# Designing a nanobody against a Sphingomonas DUF4174 protein

The starting design was a nanobody (VHH) that sat against a DUF4174 domain-containing protein from Sphingomonas, using its CDR2 and CDR3 loops and part of its framework. All structures and effects on binding described here were computed predictions, not measurements.

Target sequence: MPPAPPATATAPASVAAMRWHKRVLLISASDADDPRLVEQRGMLQAWRTGAEDRDLVVIEILGERVIGAGDGAGALRRRYRLPASGFGVALVGKDGGVKLRRSRPVDAAMLAETIDAMPMRRAGGR

Starting nanobody: QVQLQESGGGLVQPGGSLRLSCAASGFTVSSYTMSWVRQAPGEGREWVSSILADSSATYYADSVKGRFTIARDNVKNTLYLLMDSLKSDDTAVYYCARRDPDVPEYDSWGQGTQVTVSS

Here is the predicted structure of the unmutated complex.
Amino acid sequence: MPPAPPATATAPASVAAMRWHKRVLLISASDADDPRLVEQRGMLQAWRTGAEDRDLVVIEILGERVIGAGDGAGALRRRYRLPASGFGVALVGKDGGVKLRRSRPVDAAMLAETIDAMPMRRAGGR
Amino acid sequence: QVQLQESGGGLVQPGGSLRLSCAASGFTVSSYTMSWVRQAPGEGREWVSSILADSSATYYADSVKGRFTIARDNVKNTLYLLMDSLKSDDTAVYYCARRDPDVPEYDSWGQGTQVTVSS
Repeated sequence: MPPAPPATATAPASVAAMRWHKRVLLISASDADDPRLVEQRGMLQAWRTGAEDRDLVVIEILGERVIGAGDGAGALRRRYRLPASGFGVALVGKDGGVKLRRSRPVDAAMLAETIDAMPMRRAGGR
Repeated sequence: QVQLQESGGGLVQPGGSLRLSCAASGFTVSSYTMSWVRQAPGEGREWVSSILADSSATYYADSVKGRFTIARDNVKNTLYLLMDSLKSDDTAVYYCARRDPDVPEYDSWGQGTQVTVSS
């Protein structure tokens, strides 16, 4: 019998649990070396303060692995209509709805414009 | 036909200033979100700045905020990037790009202008 895995303190939160608190950028790629994933990471790093100001968190779905959330990779891809292989991104608003979906990297202006048009931002909130 | 032509690049010392221009033809520059993107040798493309269509809303990468200013001149149909306090890390080919009006993708790119910051 294999030994039980060591206990962990807290599993990462699901994307659903982030509703009303965070906006989520889901990035789906087949593996960590995808040039589009590398490009997307660079764009987000270049705009880290703008993303933080907008409560934006980044979740990566790399093959069967999920980084930043406790959800399964297949479940996230189905829920947010991300491709089973290749590159895709989806921006999820605080209301849980998909506001932007693309098959290529999205830059800070595209993210900011989309987020700043959301009702909570238009009303002067976060 | 949509065309974008960058100019104004060159060699400048650290701490210096440059103004890049992007002359647009075949469309009205103020009707589109316009961006500057740069690429250093051996590096990926790095977004620098954007200005929204029919708006004064502007956005900047953390690395250039406070030093660079994006602007447009609707009479000359030209996009500008005013670069101050230049550093060696700003050395790159600078491209202007137009956002597609229907999807959040760039549909037109210029050929680029080289900026070299060297002592």

Residues are numbered sequentially along each chain, not by an antibody scheme.

In the binder's framework, W47 lay against target W47, D107 and A108, while D62 hydrogen-bonded to target A46, R48 and T49. CDR2 met a target helix, with binder L52 resting on E113 and binder Y59 touching A112 and hydrogen-bonding to D116.

In CDR3, R99 touched target M110 and formed a salt bridge with E113. Binder P104 lay against target L100, R102 and M110, binder E105 paired with target R102 and R104, and binder Y106 hydrogen-bonded to target D107 and touched M110. Every substitution below was made in the binder.

## Trial 1: S55G

For S55G, predicted binding to the target was about steady. This CDR2 position made no lasting contact with the target as either serine or glycine, so removing the small polar side chain probably cost little. Elsewhere, binder Y59 picked up target A109 and binder P104 picked up V106, while binder D62 stopped packing against A46. The starting sequence remained the working design.

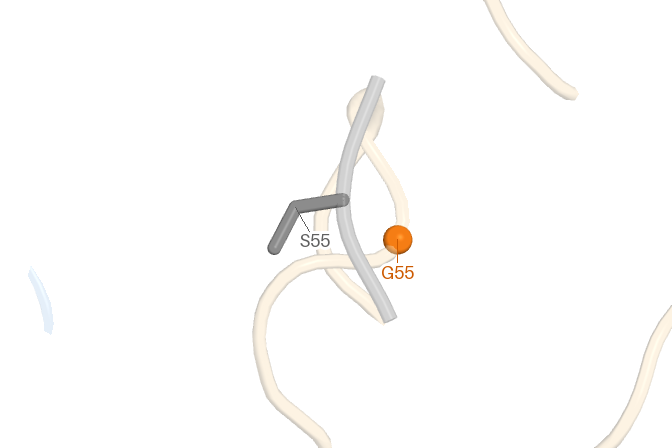
S55G, with no target residue near enough to draw; close-ups show the old side chain in gray, the new one in orange and target residues in blue. Only one of the repeated predictions is pictured each time, with dashes for its possible hydrogen bonds; the text goes by what most predictions agree on, which may be fewer bonds.

## Trial 2: E105T

What E105T did to modelled binding was strengthen it. The CDR3 glutamate had formed salt bridges with target R102 and R104, whereas the shorter, neutral threonine only grazed R104. The packing shifts seen in trial 1 recurred, but they had brought no benefit there.

The contacts alone did not explain the gain. One possibility is that the salt bridges did not repay the cost of stripping water from charged groups and holding long side chains still. E105T was carried forward.

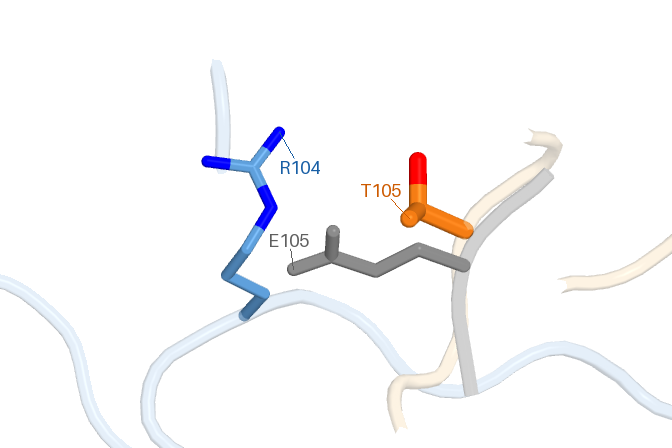
E105T beside target R104, with the old binder laid onto the new pose.

## Trial 3: S50L/Y59V

The computed result for S50L/Y59V was much weaker binding. In CDR2, S50 had lightly brushed target A109, and Y59 had covered A109 and A112 while hydrogen-bonding to D116. The variant could not be placed reliably, so its contacts were unknown. Leucine may have crowded the helix, or valine may have been too short to replace the ring, but the two effects could not be separated. Neither substitution was kept.

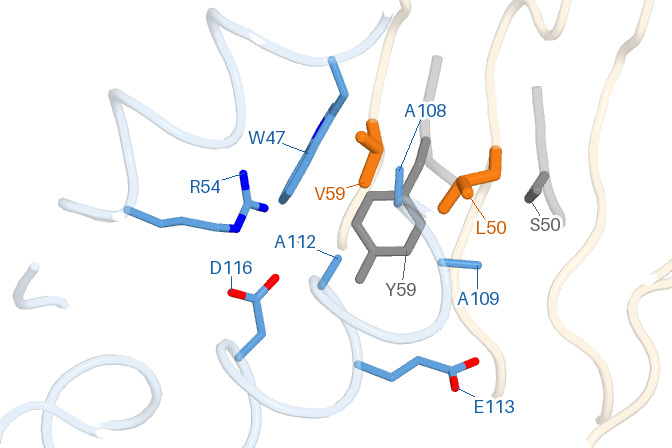
S50L/Y59V with target W47, R54, A108, A109, A112, E113 and D116.

## Trial 4: P104G/Y106P

With P104G/Y106P, the binder was predicted to hold the target far more avidly. Binder P104 had pressed against target R102, R104, P105, V106 and M110, while glycine only skimmed P105, D107 and M110. Binder Y106 had hydrogen-bonded to target D107, and proline there made no persistent contact.

A large gain thus came with sparser contacts. Glycine permits backbone angles that other residues disfavor, and proline restricts them, so the pair may have let CDR3 adopt a better-fitting shape. Neither could be credited alone, and both entered the working design.

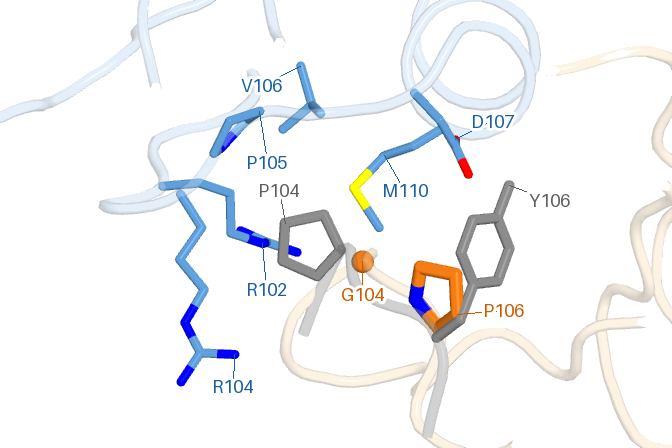
P104G/Y106P with target R102, R104, P105, V106, D107 and M110.

## Trial 5: Y59V

With Y59V in place, the binder fell far short of the working design in predicted binding. Valine touched target E113, giving up the tyrosine's packing on A109 and A112 and its hydrogen bond to D116. Binder R99 also lost its packing against target M110.

Alanines leave a low, nonpolar patch on a helix, which a broad ring can cover and a short, branched side chain probably cannot. The substitution was dropped.

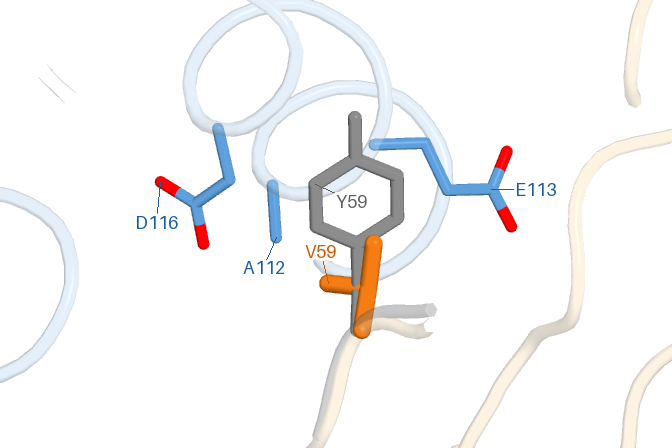
Y59V with target A112, E113 and D116, the old binder laid onto the new pose.

## Trial 6: Y59W/D102R

For Y59W/D102R, computed binding was much lower. Binder Y59 had lain on the target helix, and binder D102 in CDR3 had shared a backbone hydrogen bond with target R102. No dependable pose emerged for the variant. Tryptophan may have been too bulky, or the new arginine may have been repelled by target R102 and R104. The working design was unchanged.

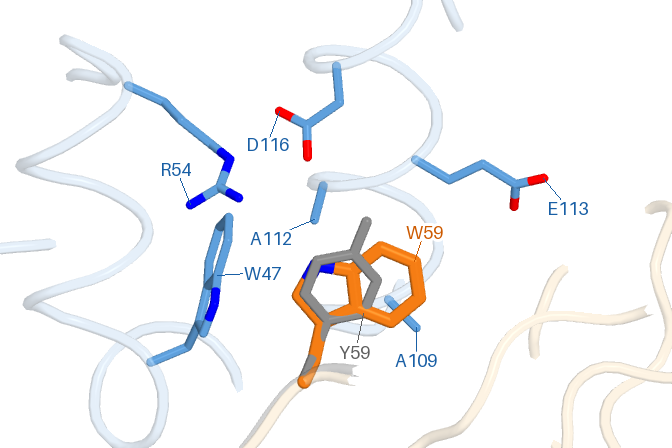
Y59W with target residues including A109, A112 and D116, the variant laid onto the earlier design's pose.

## Trial 7: G104P/T105E

What G104P/T105E did to predicted binding was weaken it. Both substitutions restored starting residues. Proline again packed against target R102, P105, V106 and M110, and glutamate regained a salt bridge with target R104, where glycine and threonine had made only glancing contacts.

The result agreed with trials 2 and 4 in suggesting that fuller contact here need not mean a better fit, although each substitution's share was unknown. Binder G104 and T105 stayed.

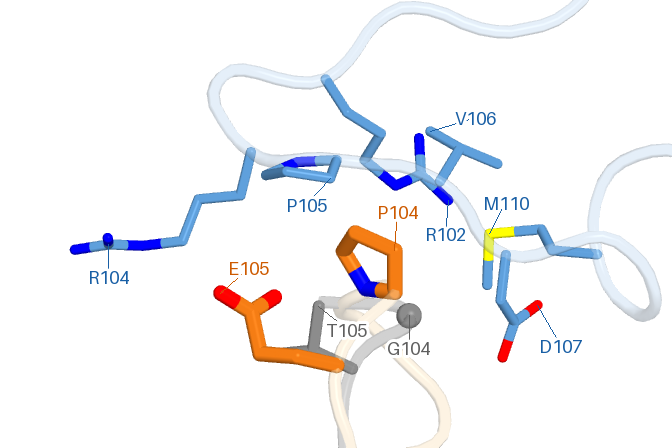
G104P/T105E with target R102, R104, P105, V106, D107 and M110.

## Trial 8: Y59M/R99Y

Computed for Y59M/R99Y was a steep drop in binding. Binder R99 had formed salt bridges with target D107 and E113 and leaned on M110, and tyrosine offered no positive charge for those acids. Methionine at binder position 59 lacked the ring and hydroxyl that had met target A109, A112 and D116. Either loss might explain why the variant found no convincing placement. The pair was discarded.

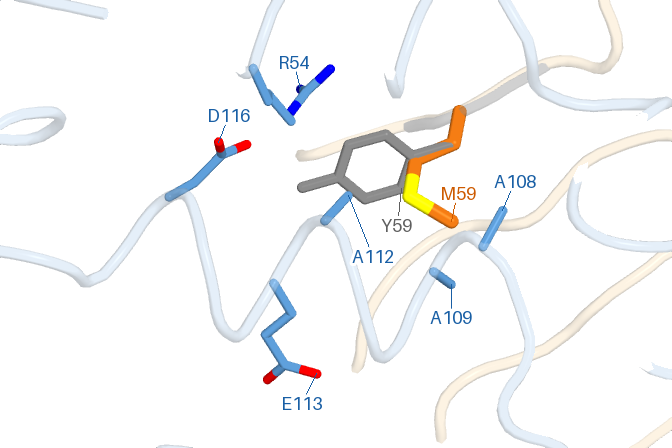
Y59M with target residues including A108, A109, A112 and D116, the variant laid onto the earlier design's pose.

## Trial 9: Y59L/P101D

With Y59L/P101D, the binder was expected to bind far less avidly. Its position on the target was too uncertain for new contacts to be read. Leucine kept binder position 59 hydrophobic but had no flat face for the target alanines and no hydroxyl for D116. Binder P101 had only brushed target M110, though aspartate could have loosened CDR3 and put a charge near that nonpolar side chain. Neither was retained.

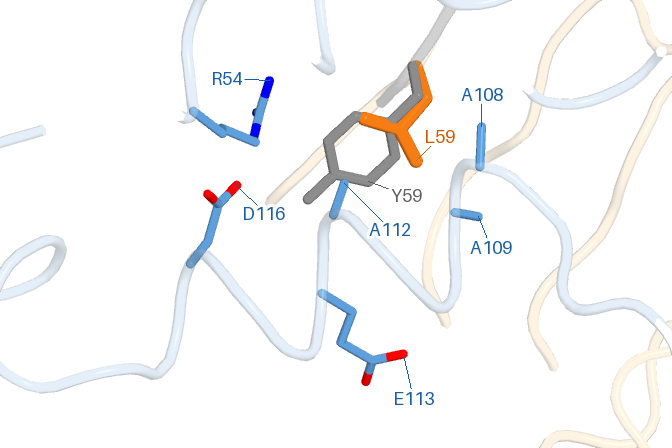
Y59L with target residues including A109, A112 and D116, the variant laid onto the earlier design's pose.

## Trial 10: L52N/R99V

With L52N/R99V in place, the modelled binder underperformed the working design by a wide margin. Binder L52 had rested on target E113, and binder R99 had paired with both E113 and D107. The variant had no trustworthy pose. Asparagine made position 52 polar, while valine removed the arginine's reach and charge, so together they may have undone the hold around target E113. Both were rejected.

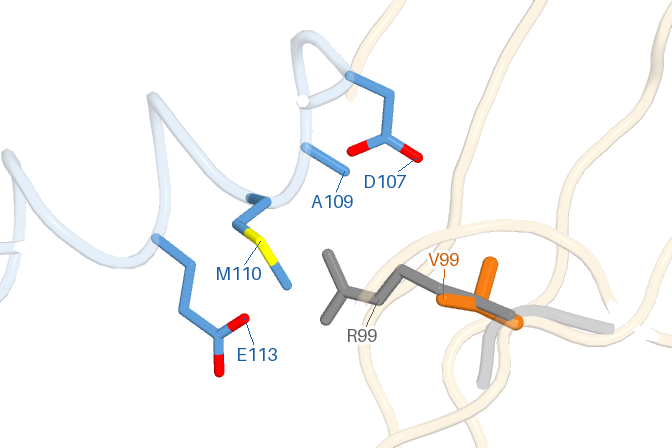
R99V with target D107, A109, M110 and E113, the variant laid onto the earlier design's pose.

## Trial 11: V103I/T105E

For V103I/T105E, predicted binding was lower. Binder V103 had packed against target R104, but the larger isoleucine only grazed R102 and R104. Glutamate replaced the threonine's light touch on target R104 and P105 with packing and a salt bridge to R104.

Once more, the design with glutamate at 105 fared worse, although isoleucine may have contributed here. The working design stayed as it was.

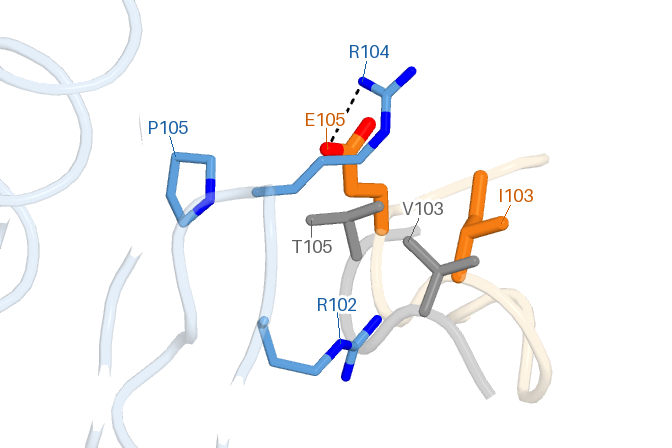
V103I/T105E with target R102, R104 and P105.

## Trial 12: T33M/G104V

What T33M/G104V did to computed binding was reduce it. In CDR1, T33 had just reached target A109, whereas methionine packed against target D107. Valine at binder position 104 lost the glycine's light contacts.

Elsewhere, binder P101 gained a backbone hydrogen bond with target R102, and the binder's own D107 paired with target R104. Binder R99, however, lost its packing on M110 and its salt bridge with E113. This suggested a less favorable arrangement of CDR3, which either substitution could have caused. Neither was kept.

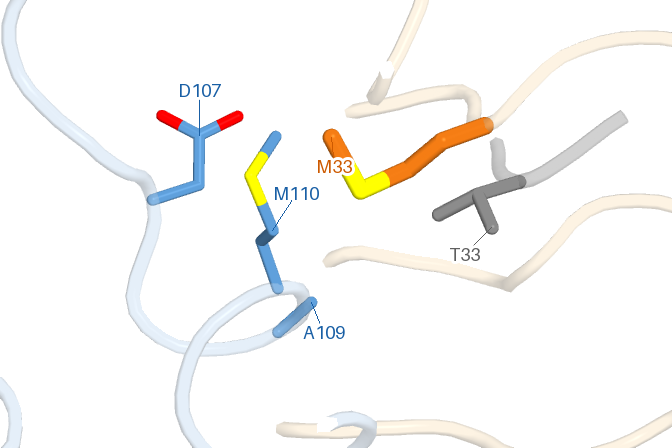
T33M with target D107, A109 and M110.

## Trial 13: Y59F/R99F

The computation for Y59F/R99F gave much weaker binding. Phenylalanine preserved the ring at binder position 59 but removed the hydroxyl that had reached target D116. At position 99 it removed the charge that had paired with target D107 and E113. No reliable pose was found, as with the other replacements of R99, though each of those also came with a second substitution. The pair was set aside.

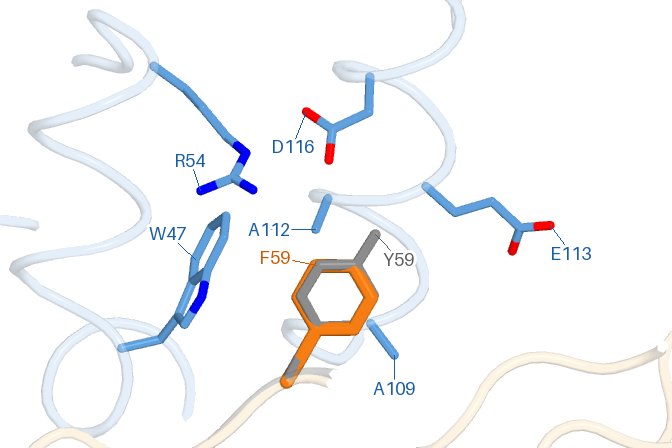
Y59F with target residues including A109, A112 and D116, the variant laid onto the earlier design's pose.

## Trial 14: Y59F

With Y59F alone, the binder was predicted to bind less avidly. The ring still covered target A109 and A112, but the hydrogen bond to D116 was gone, which suggested that the hydroxyl helped. The loss was smaller than with valine in trial 5, pointing to a role for the ring as well. It was also smaller than in trial 13, implying that R99F had added harm there. Tyrosine was retained.

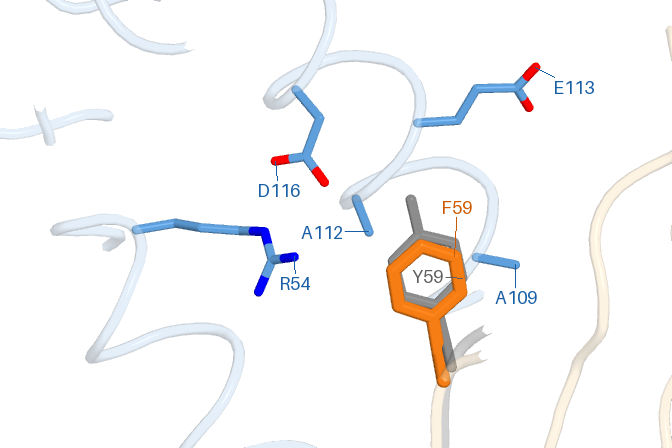
Y59F with target R54, A109, A112, E113 and D116.

## Trial 15: S55G/D100E

With S55G/D100E in place, the binder was predicted to outbind the working design. Neither position 55 in CDR2 nor position 100 in CDR3 made a stable target contact before or after, so direct contacts did not explain the gain. S55G had been neutral in trial 1, hinting at an effect of D100E on loop shape, but that test used a different background. Both substitutions were carried forward.

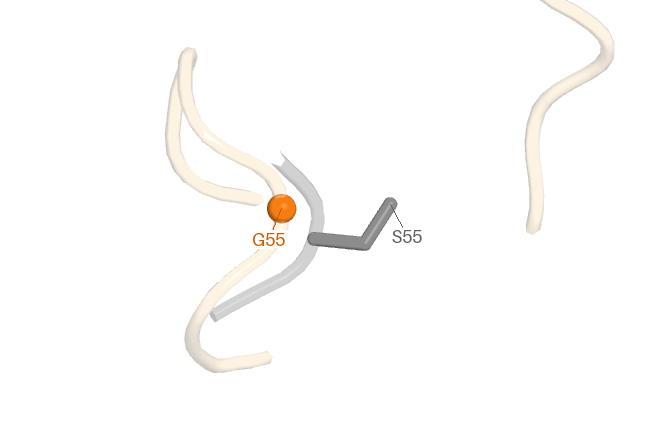
S55G, with no target residue close enough to be drawn.

## Trial 16: Y59V

For Y59V in this updated working design, modelled binding was far lower. Tyrosine had still covered target A109 and A112, though now without the hydrogen bond to D116, and the valine variant could not be positioned with confidence. A large loss even without that bond to break supported the inference that the ring's packing mattered. The substitution was not kept.

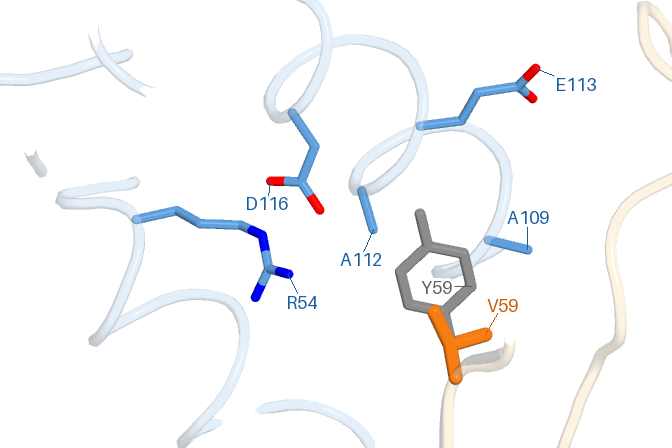
Y59V with target R54, A109, A112, E113 and D116, the variant laid onto the earlier design's pose.

## The final design

The best design combined S55G/D100E/P104G/E105T/Y106P. It was predicted to bind far better than the start, with a confidently modelled interface.

Final nanobody: QVQLQESGGGLVQPGGSLRLSCAASGFTVSSYTMSWVRQAPGEGREWVSSILADGSATYYADSVKGRFTIARDNVKNTLYLLMDSLKSDDTAVYYCARREPDVGTPDSWGQGTQVTVSS

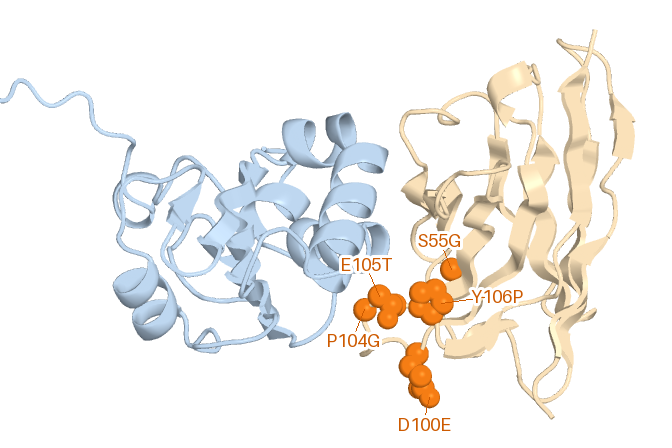
The whole final complex, with the target in pale blue, the binder in pale orange and the side chains that differ from the start as orange spheres.

## What this target wants from a binder

The predictions favored tyrosine at binder position 59, lying over target A109 and A112, and arginine at 99, pairing with target D107 and packing against M110. The case for arginine rested on paired substitutions. Binder L52 rested on target E113, binder W47 met target W47 and A108, and binder D62 hydrogen-bonded to target A46, R48 and T49. Those two framework residues were never varied, and L52 was never varied alone.

In CDR3, the predictions favored glycine, threonine and proline at 104 to 106, together with the G55 and E100 pair that made no steady target contact. Backbone fit seemed important: in the final design, binder G104 hydrogen-bonded main chain to main chain with target D107, binder D102 kept its backbone hydrogen bond with target R102, and binder T105 rested on target P105.

The predictions argued against replacing Y59, removing the positive charge at 99, putting proline or valine at 104 in the combinations tried, and restoring glutamate at 105, even though it formed a salt bridge with the target.